The site on this bacterial VRR-NUC domain-containing protein poses a problem of mixed chemistry. Nonpolar side chains, acidic groups and backbone hydrogen-bonding groups lie close together across a helix, strands and loops, and a binder has to cover the greasy parts without leaving buried polar groups short of partners.

Target sequence: MNRETVLQNKIIVALCERGCYAVNHTVGDFFTKYGGRVSVGMPGDADIWGHRPDGMAFYLEVKMPGKEPRRDQYQFLEAMRNTGAIAGWCTTIPEALNIVFGGNE

The starting design is a 71-residue minibinder that meets the site with two helices: MSEELEDMIEDVKIRLEIAKLNVKNTGVISSAVRKNPRKRKAFDFFQYLNKELIRELKEALEKLEEEAEAQ

Predicted complex (target, then binder):
Amino acid sequence: MNRETVLQNKIIVALCERGCYAVNHTVGDFFTKYGGRVSVGMPGDADIWGHRPDGMAFYLEVKMPGKEPRRDQYQFLEAMRNTGAIAGWCTTIPEALNIVFGGNE
Amino acid sequence: MSEELEDMIEDVKIRLEIAKLNVKNTGVISSAVRKNPRKRKAFDFFQYLNKELIRELKEALEKLEEEAEAQ
Repeated sequence: MNRETVLQNKIIVALCERGCYAVNHTVGDFFTKYGGRVSVGMPGDADIWGHRPDGMAFYLEVKMPGKEPRRDQYQFLEAMRNTGAIAGWCTTIPEALNIVFGGNE
Repeated sequence: MSEELEDMIEDVKIRLEIAKLNVKNTGVISSAVRKNPRKRKAFDFFQYLNKELIRELKEALEKLEEEAEAQ
């Protein structure tokens, strides 16, 4: 299991320990045995999708320290914020918790 | 026990922990949003999905631990 996936799981556990519903979101391209292409998810989709205890939706992109989101990942987060959801990116558990809960309770 | 098998067991255990927390939390959230029937139904459905996931993860973990014990 790669280090980014380990961090994602730790963040999900931390969110769930605070009462959130949170899951990993898988994005990728798959190829059929006949050479066709099937895309799963949208480019830039965030790694973690969830809901706070009050039902508010949130989306988090997780990066290893020193890495930043791609432009399509920034655009996804911006789009989710424009629909009224919480959205951001983080490299640590405290950053993730601050994005989800760091506004007033 | 191989490092790969250890990694698989640990991965399933953390996914099982998350699924159990999600079952509890979706129940709490469903109650908190009960004034919105569509949201209530959605979180009840998420809870159902995570209960099914727990069953599958427990089965997977049992098989992995049997393989590890056989080594």

Nothing here has been measured at the bench: both structures and outcomes come from computational prediction. Each mutant is built on the working design, meaning the best one so far, and compared with it. Mutations always refer to binder residues.

## Mutant 1: N50->W

N50, on the binder's second helix, only grazes target Y21. With N50->W in place, the binder is predicted to underperform the working design, so N50 stays. The mutant cannot be placed on the target with confidence. Tryptophan may be too bulky here, but there are no reliable contacts to check that against.

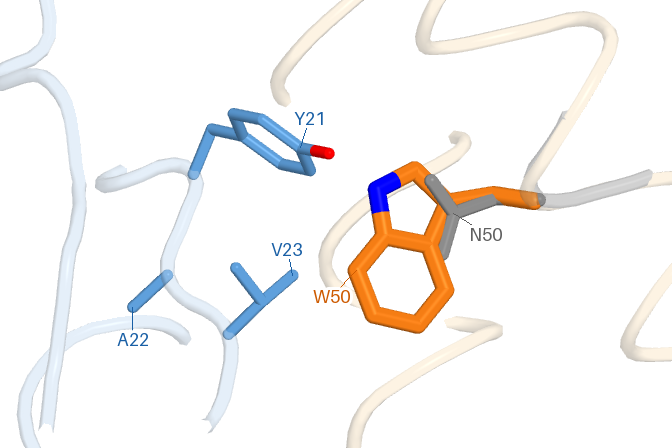
N50->W, with the mutant laid onto the earlier design's pose, showing the old side chain in gray, the new one in orange and target Y21, A22 and V23 in blue. Dashes in these pictures mark polar contacts in a single prediction; the text follows the consensus of the predictions, so the two can differ.

## Mutant 2: A42->M

A42, also on helix 2, has no consistent contact with the target. As long as A42->M is included, the binder is expected to outbind the working design, and the mutation is kept. The methionine just reaches target H51, while binder I14 loses its packing against target V13. The longer side chain may help fill the edge of the interface, though so light a contact is a thin explanation.

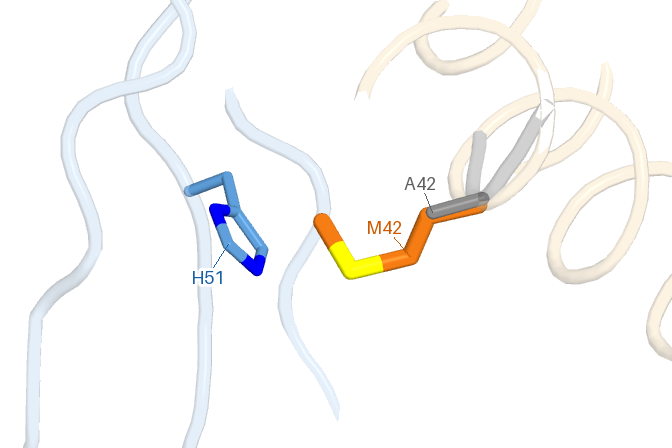
A42->M beside target H51, with the old binder laid onto the new pose.

## Mutant 3: E17->Y

Binder E17, on helix 1, sits close to a glutamate that happens to share its number, target E17. Against the target, the E17->Y mutant performs far better in the prediction and becomes the working design. The tyrosine packs against target V13 and hydrogen-bonds to target E17. The likely benefit is threefold: a repulsion between negative charges disappears, the ring covers a nonpolar side chain, and the hydroxyl gives the carboxylate a partner.

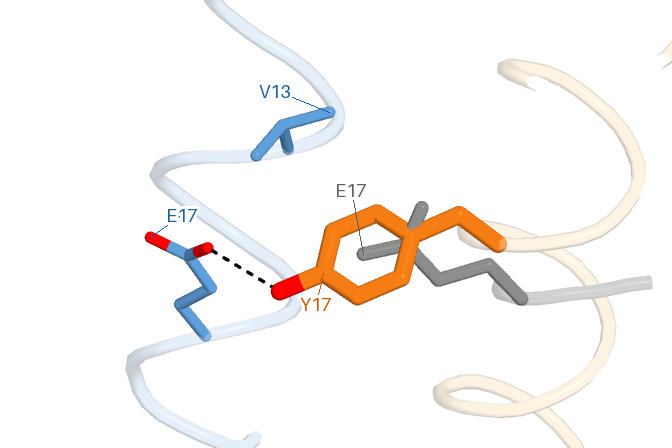
E17->Y with target V13 and E17.

## Mutant 4: A32->H

A32, on helix 1, brushes target P53. With A32->H in place, the modelled binder appears to match the working design, so alanine stays. Histidine makes the same marginal contact, suggesting that its extra atoms find little to do.

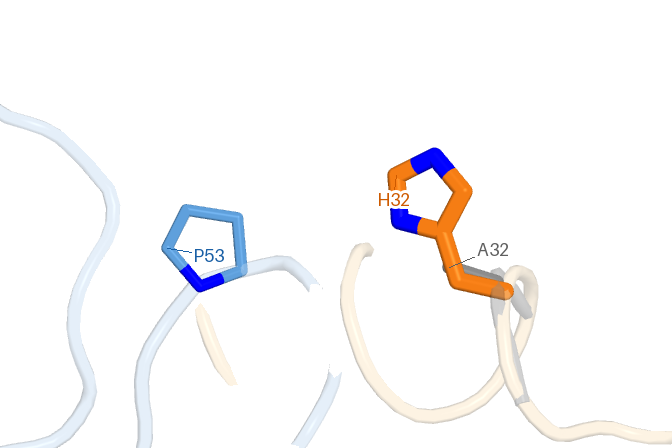
A32->H next to target P53.

## Mutant 5: L53->Y

Binder L53, on helix 2, makes glancing contact with target D29. With L53->Y included, the binder is expected to track the working design closely, and the mutation is dropped. The tyrosine finds no lasting partner, and the contact it gives up is probably worth little.

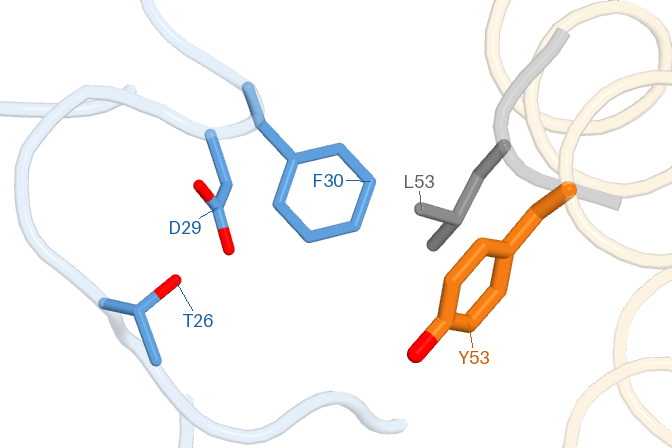
L53->Y with target T26, D29 and F30.

## Mutant 6: F45->G

F45 lies on helix 2 without steadily engaging the target. The F45->G mutant is computed to perform on par with the working design and is not adopted. Glycine makes no contact either. Since a whole ring can go with little effect, this side chain seems to contribute little to the interface.

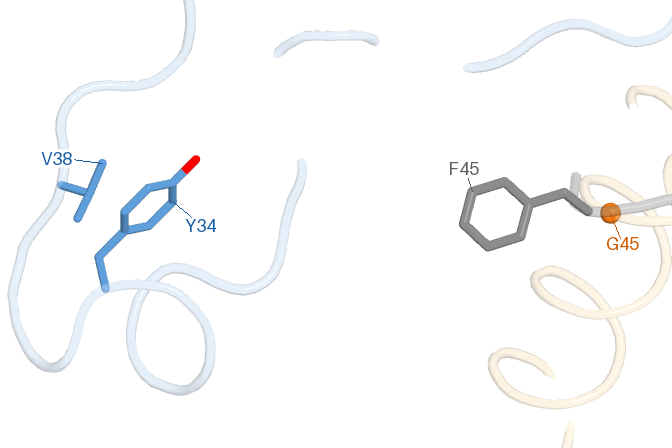
F45->G with target Y34 and V38.

## Mutant 7: D11->F

D11, on helix 1, lightly touches target M1 and N9. With D11->F in place, predicted binding is about the same, so D11 remains. The phenylalanine rests against target M1, and binder R15 gains a hydrogen bond to target N9. These additions bring no clear advantage, perhaps partly because a chain terminus is a mobile surface to pack against.

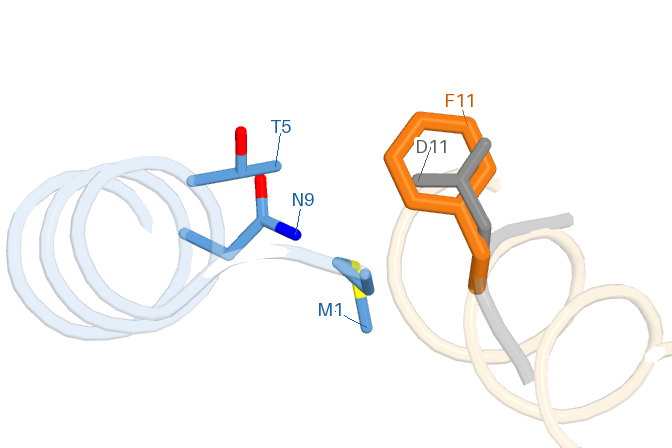
D11->F with target M1, T5 and N9.

## Mutant 8: L49->E

L49, on helix 2, has no regular partner on the target. As long as it carries L49->E, the binder is predicted to outbind the working design, so this mutation goes forward. The glutamate has no steady partner either, and the contacts do not explain the gain. One possibility is that a charged residue suits a solvent-facing position better than leucine does.

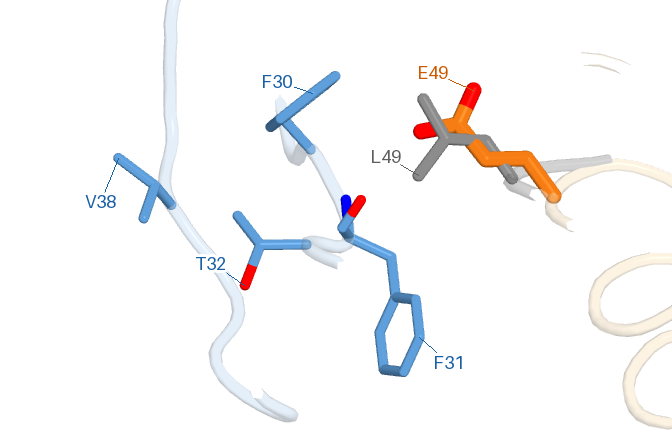
L49->E with target F30, F31, T32 and V38.

## Mutant 9: N22->S

Binder N22, on helix 1, packs against target Y21 and hydrogen-bonds to the backbone of target A22. In the prediction, the N22->S mutant performs about as well as the working design, which keeps N22.

Serine holds on to target Y21 but loses the backbone bond, and the binder shifts. Binder I29 picks up target H51 and R52, binder N50 hydrogen-bonds to target Y21, and binder I14 leaves target N9. The gains plausibly offset the losses.

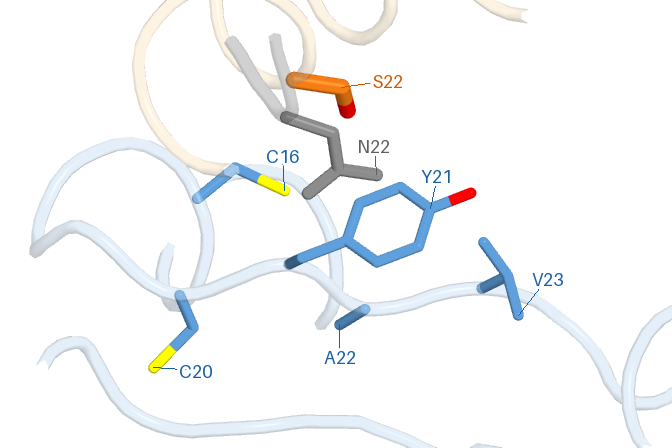
N22->S with target C16, C20, Y21, A22 and V23.

## Mutant 10: F43->M

F43, on helix 2, lies against target H51. With F43->M in place, the binder looks level with the working design in the model, and F43 is retained. Methionine covers the same histidine, so a flexible nonpolar chain can apparently stand in for the ring. Binder K63 and L64 also gain packing against target Y34, without a net benefit.

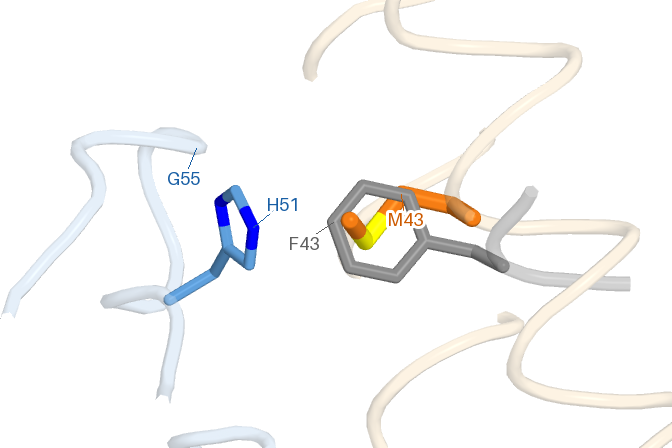
F43->M with target H51 and G55.

## Mutant 11: I29->A

I29, on helix 1, packs against P53 in a target loop. As long as I29->A is included, the binder is expected to underperform the working design, so isoleucine stays.

Alanine still reaches target P53, but the pose moves. Binder K39 now hydrogen-bonds to the backbone of target D54 and contacts target G55, and binder M42 settles against target H51. Meanwhile, binder Y17 and L21 both lose their packing against target E17. The larger isoleucine probably helps seat helix 1 so that those distant contacts can form.

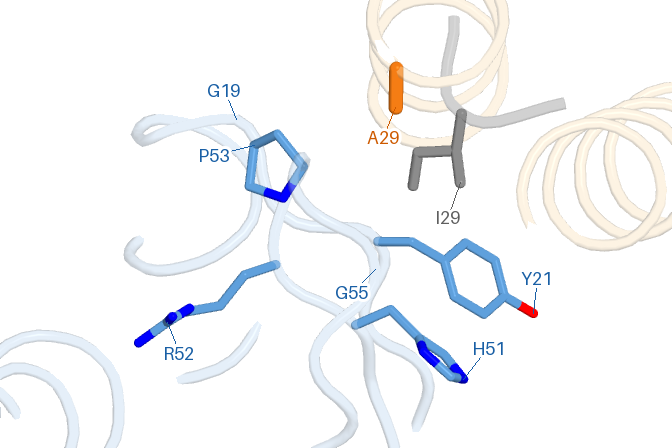
I29->A with target G19, Y21, H51, R52, P53 and G55.

## Mutant 12: I29->N

Here the same isoleucine, resting on target P53, becomes a polar residue of similar size. Against the target, the I29->N mutant is predicted to perform worse than the working design and is discarded. Asparagine has no stable contact, and the binder repositions, bringing its V12 onto target F30, its V33 onto target D54 and its S30 into a hydrogen bond with the backbone of target P53. Taken with the alanine result, this suggests that the position needs both bulk and nonpolar character.

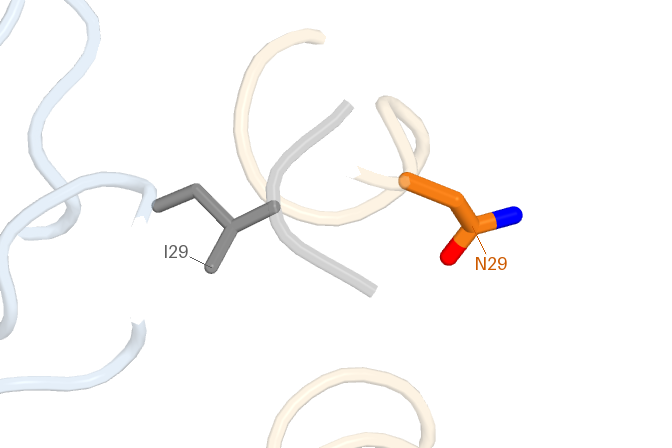
I29->N, with the old binder laid onto the new pose and no target residue near enough to draw.

## Mutant 13: F46->K

F46, on helix 2, packs against target Y21. With F46->K in place, the binder is predicted to outbind the working design, and lysine is carried forward. It packs against the same tyrosine, so the contacts alone do not account for the difference. Lysine's methylene groups may lie along the ring while its charged tip stays hydrated, which would suit a partly exposed position.

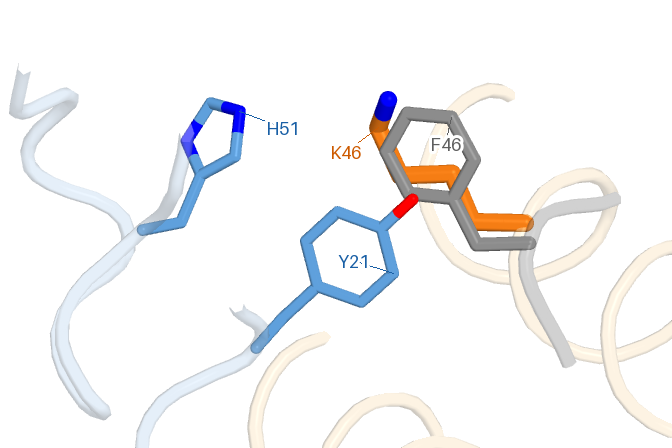
F46->K with target Y21 and H51.

## Mutant 14: M8->L

M8, early in helix 1, makes no persistent target contact. With L in its place, the binder is expected to track the working design closely, so M8->L is left out. Leucine also stays clear of the target, and a conservative swap away from the interface presumably changes little.

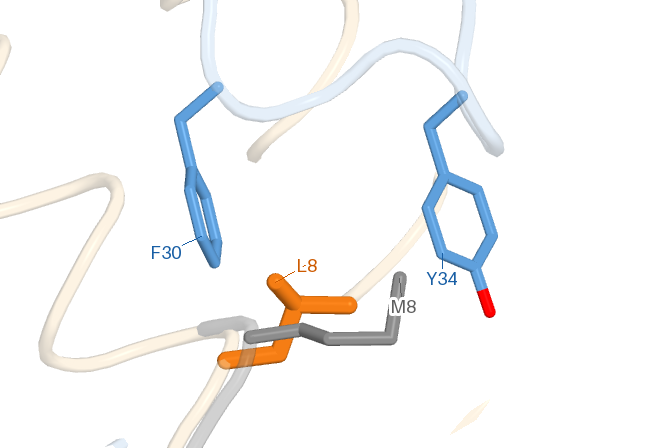
M8->L with target F30 and Y34.

## Mutant 15: K46->V

The recently introduced K46 lies against target Y21. The K46->V mutant performs worse than the working design in the prediction, so lysine remains. Valine still touches that tyrosine, as all three residues seen here do. Being short and beta-branched, it may lose out through reduced reach and a weaker preference for helices, and like phenylalanine it lacks a charged tip.

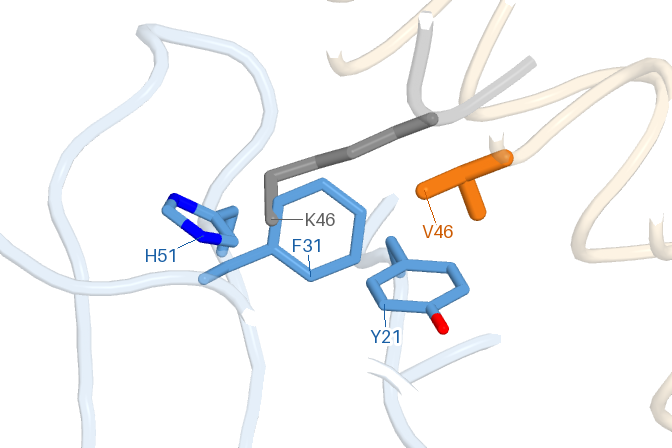
K46->V with target Y21, F31 and H51.

## Mutant 16: I29->N with K46 present

This mutation comes up again, now in a working design that carries K46 and whose I29 contacts both target R52 and P53. With I29->N in place, the binder is predicted to underperform by a wide margin, and I29 stays.

Asparagine again finds no steady partner, and the pose shifts. Binder S30 and K39 hydrogen-bond to the backbones of target P53 and D54 respectively, and binder A32 meets target D54, but binder Y17 loses its packing against target E17. The new polar contacts seem a poor substitute for the nonpolar anchor.

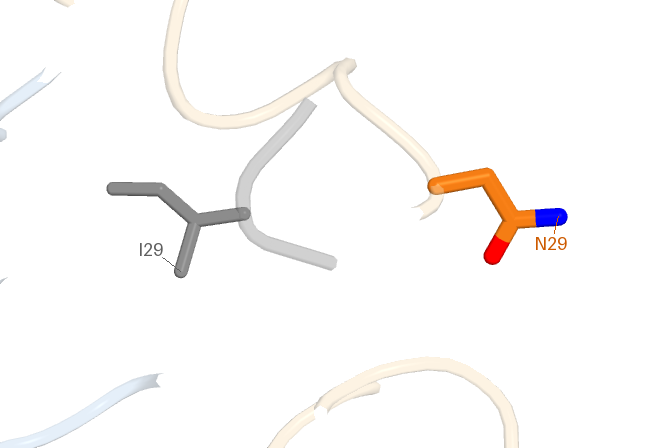
I29->N in the K46 background, with the old binder laid onto the new pose and no target residue close enough to show.

## Mutant 17: D7->E

D7, near the start of helix 1, skims target M1. With D7->E included, the binder is expected to stay level with the working design, and the mutation is not kept. Glutamate carries the same charge and makes the same faint contact, so the extra methylene appears unimportant.

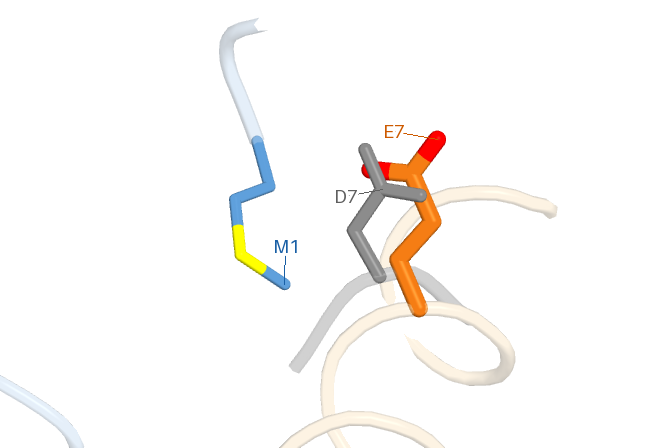
D7->E beside target M1.

## Mutant 18: A32->W

Binder A32 is still only just in contact with target P53. Against the target, the A32->W mutant is computed to perform worse than the working design and is set aside. Tryptophan packs against target D54 instead. Given that histidine is tolerated here, the cost may come from pressing a larger, more hydrophobic ring against a carboxylate that prefers water.

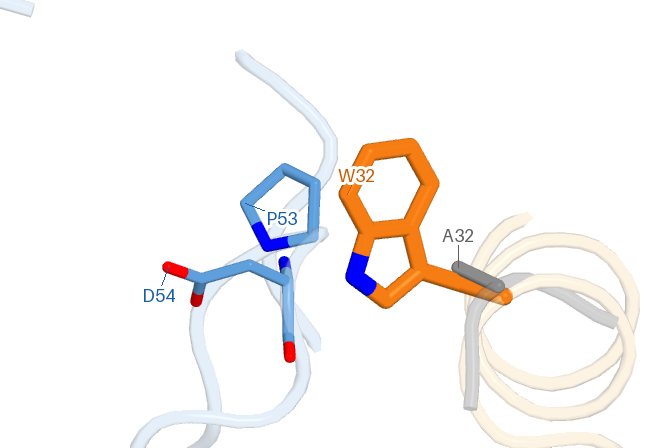
A32->W with target P53 and D54.

## What this target wants from a binder

The best design overall carries E17->Y, A42->M, F46->K and L49->E. It is predicted to bind far better than the starting design, and its interface is modelled with confidence.

Final sequence: MSEELEDMIEDVKIRLYIAKLNVKNTGVISSAVRKNPRKRKMFDFKQYENKELIRELKEALEKLEEEAEAQ

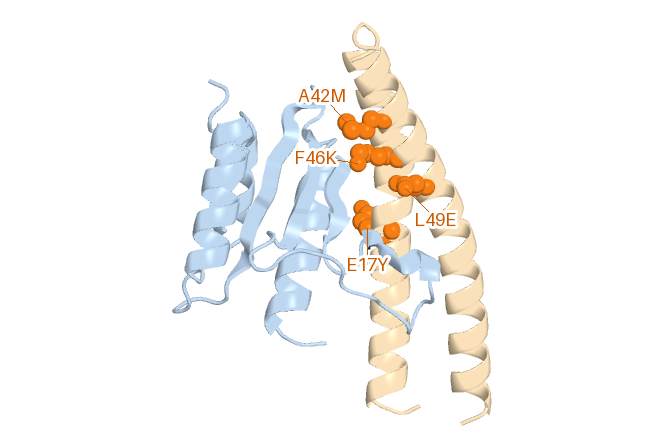
The final complex, with the target in pale blue, the binder in pale orange and the side chains that differ from the start as orange spheres.

The predictions favor an interface carried mainly by helix 1. Binder I14, I18 and L21 lay nonpolar side chains along target N9, I12, V13, C16 and E17. The largest gain comes from tyrosine at binder position 17, which covers target V13 and hydrogen-bonds to target E17. Binder N25 bonds to the backbone of target C16 and C20, and binder N22 to that of target A22, although serine is tolerated at 22. Binder T26 rests on target Y21. Positions 14, 18, 21, 25 and 26 are never mutated, so their roles rest on the modelled contacts alone. At position 29, a bulky nonpolar residue is favored against target R52 and P53.

On helix 2, the predictions favor phenylalanine or methionine at 43 against target H51, methionine over alanine at 42, and lysine over phenylalanine or valine at 46 against target Y21. Glutamate is preferred to leucine at 49, for reasons the contacts leave open.

They argue against an acidic residue facing target E17, a small or polar residue at binder position 29, and tryptophan at 32 or 50. Extra contacts at the margins, such as those with target M1 or Y34, bring no clear predicted gain.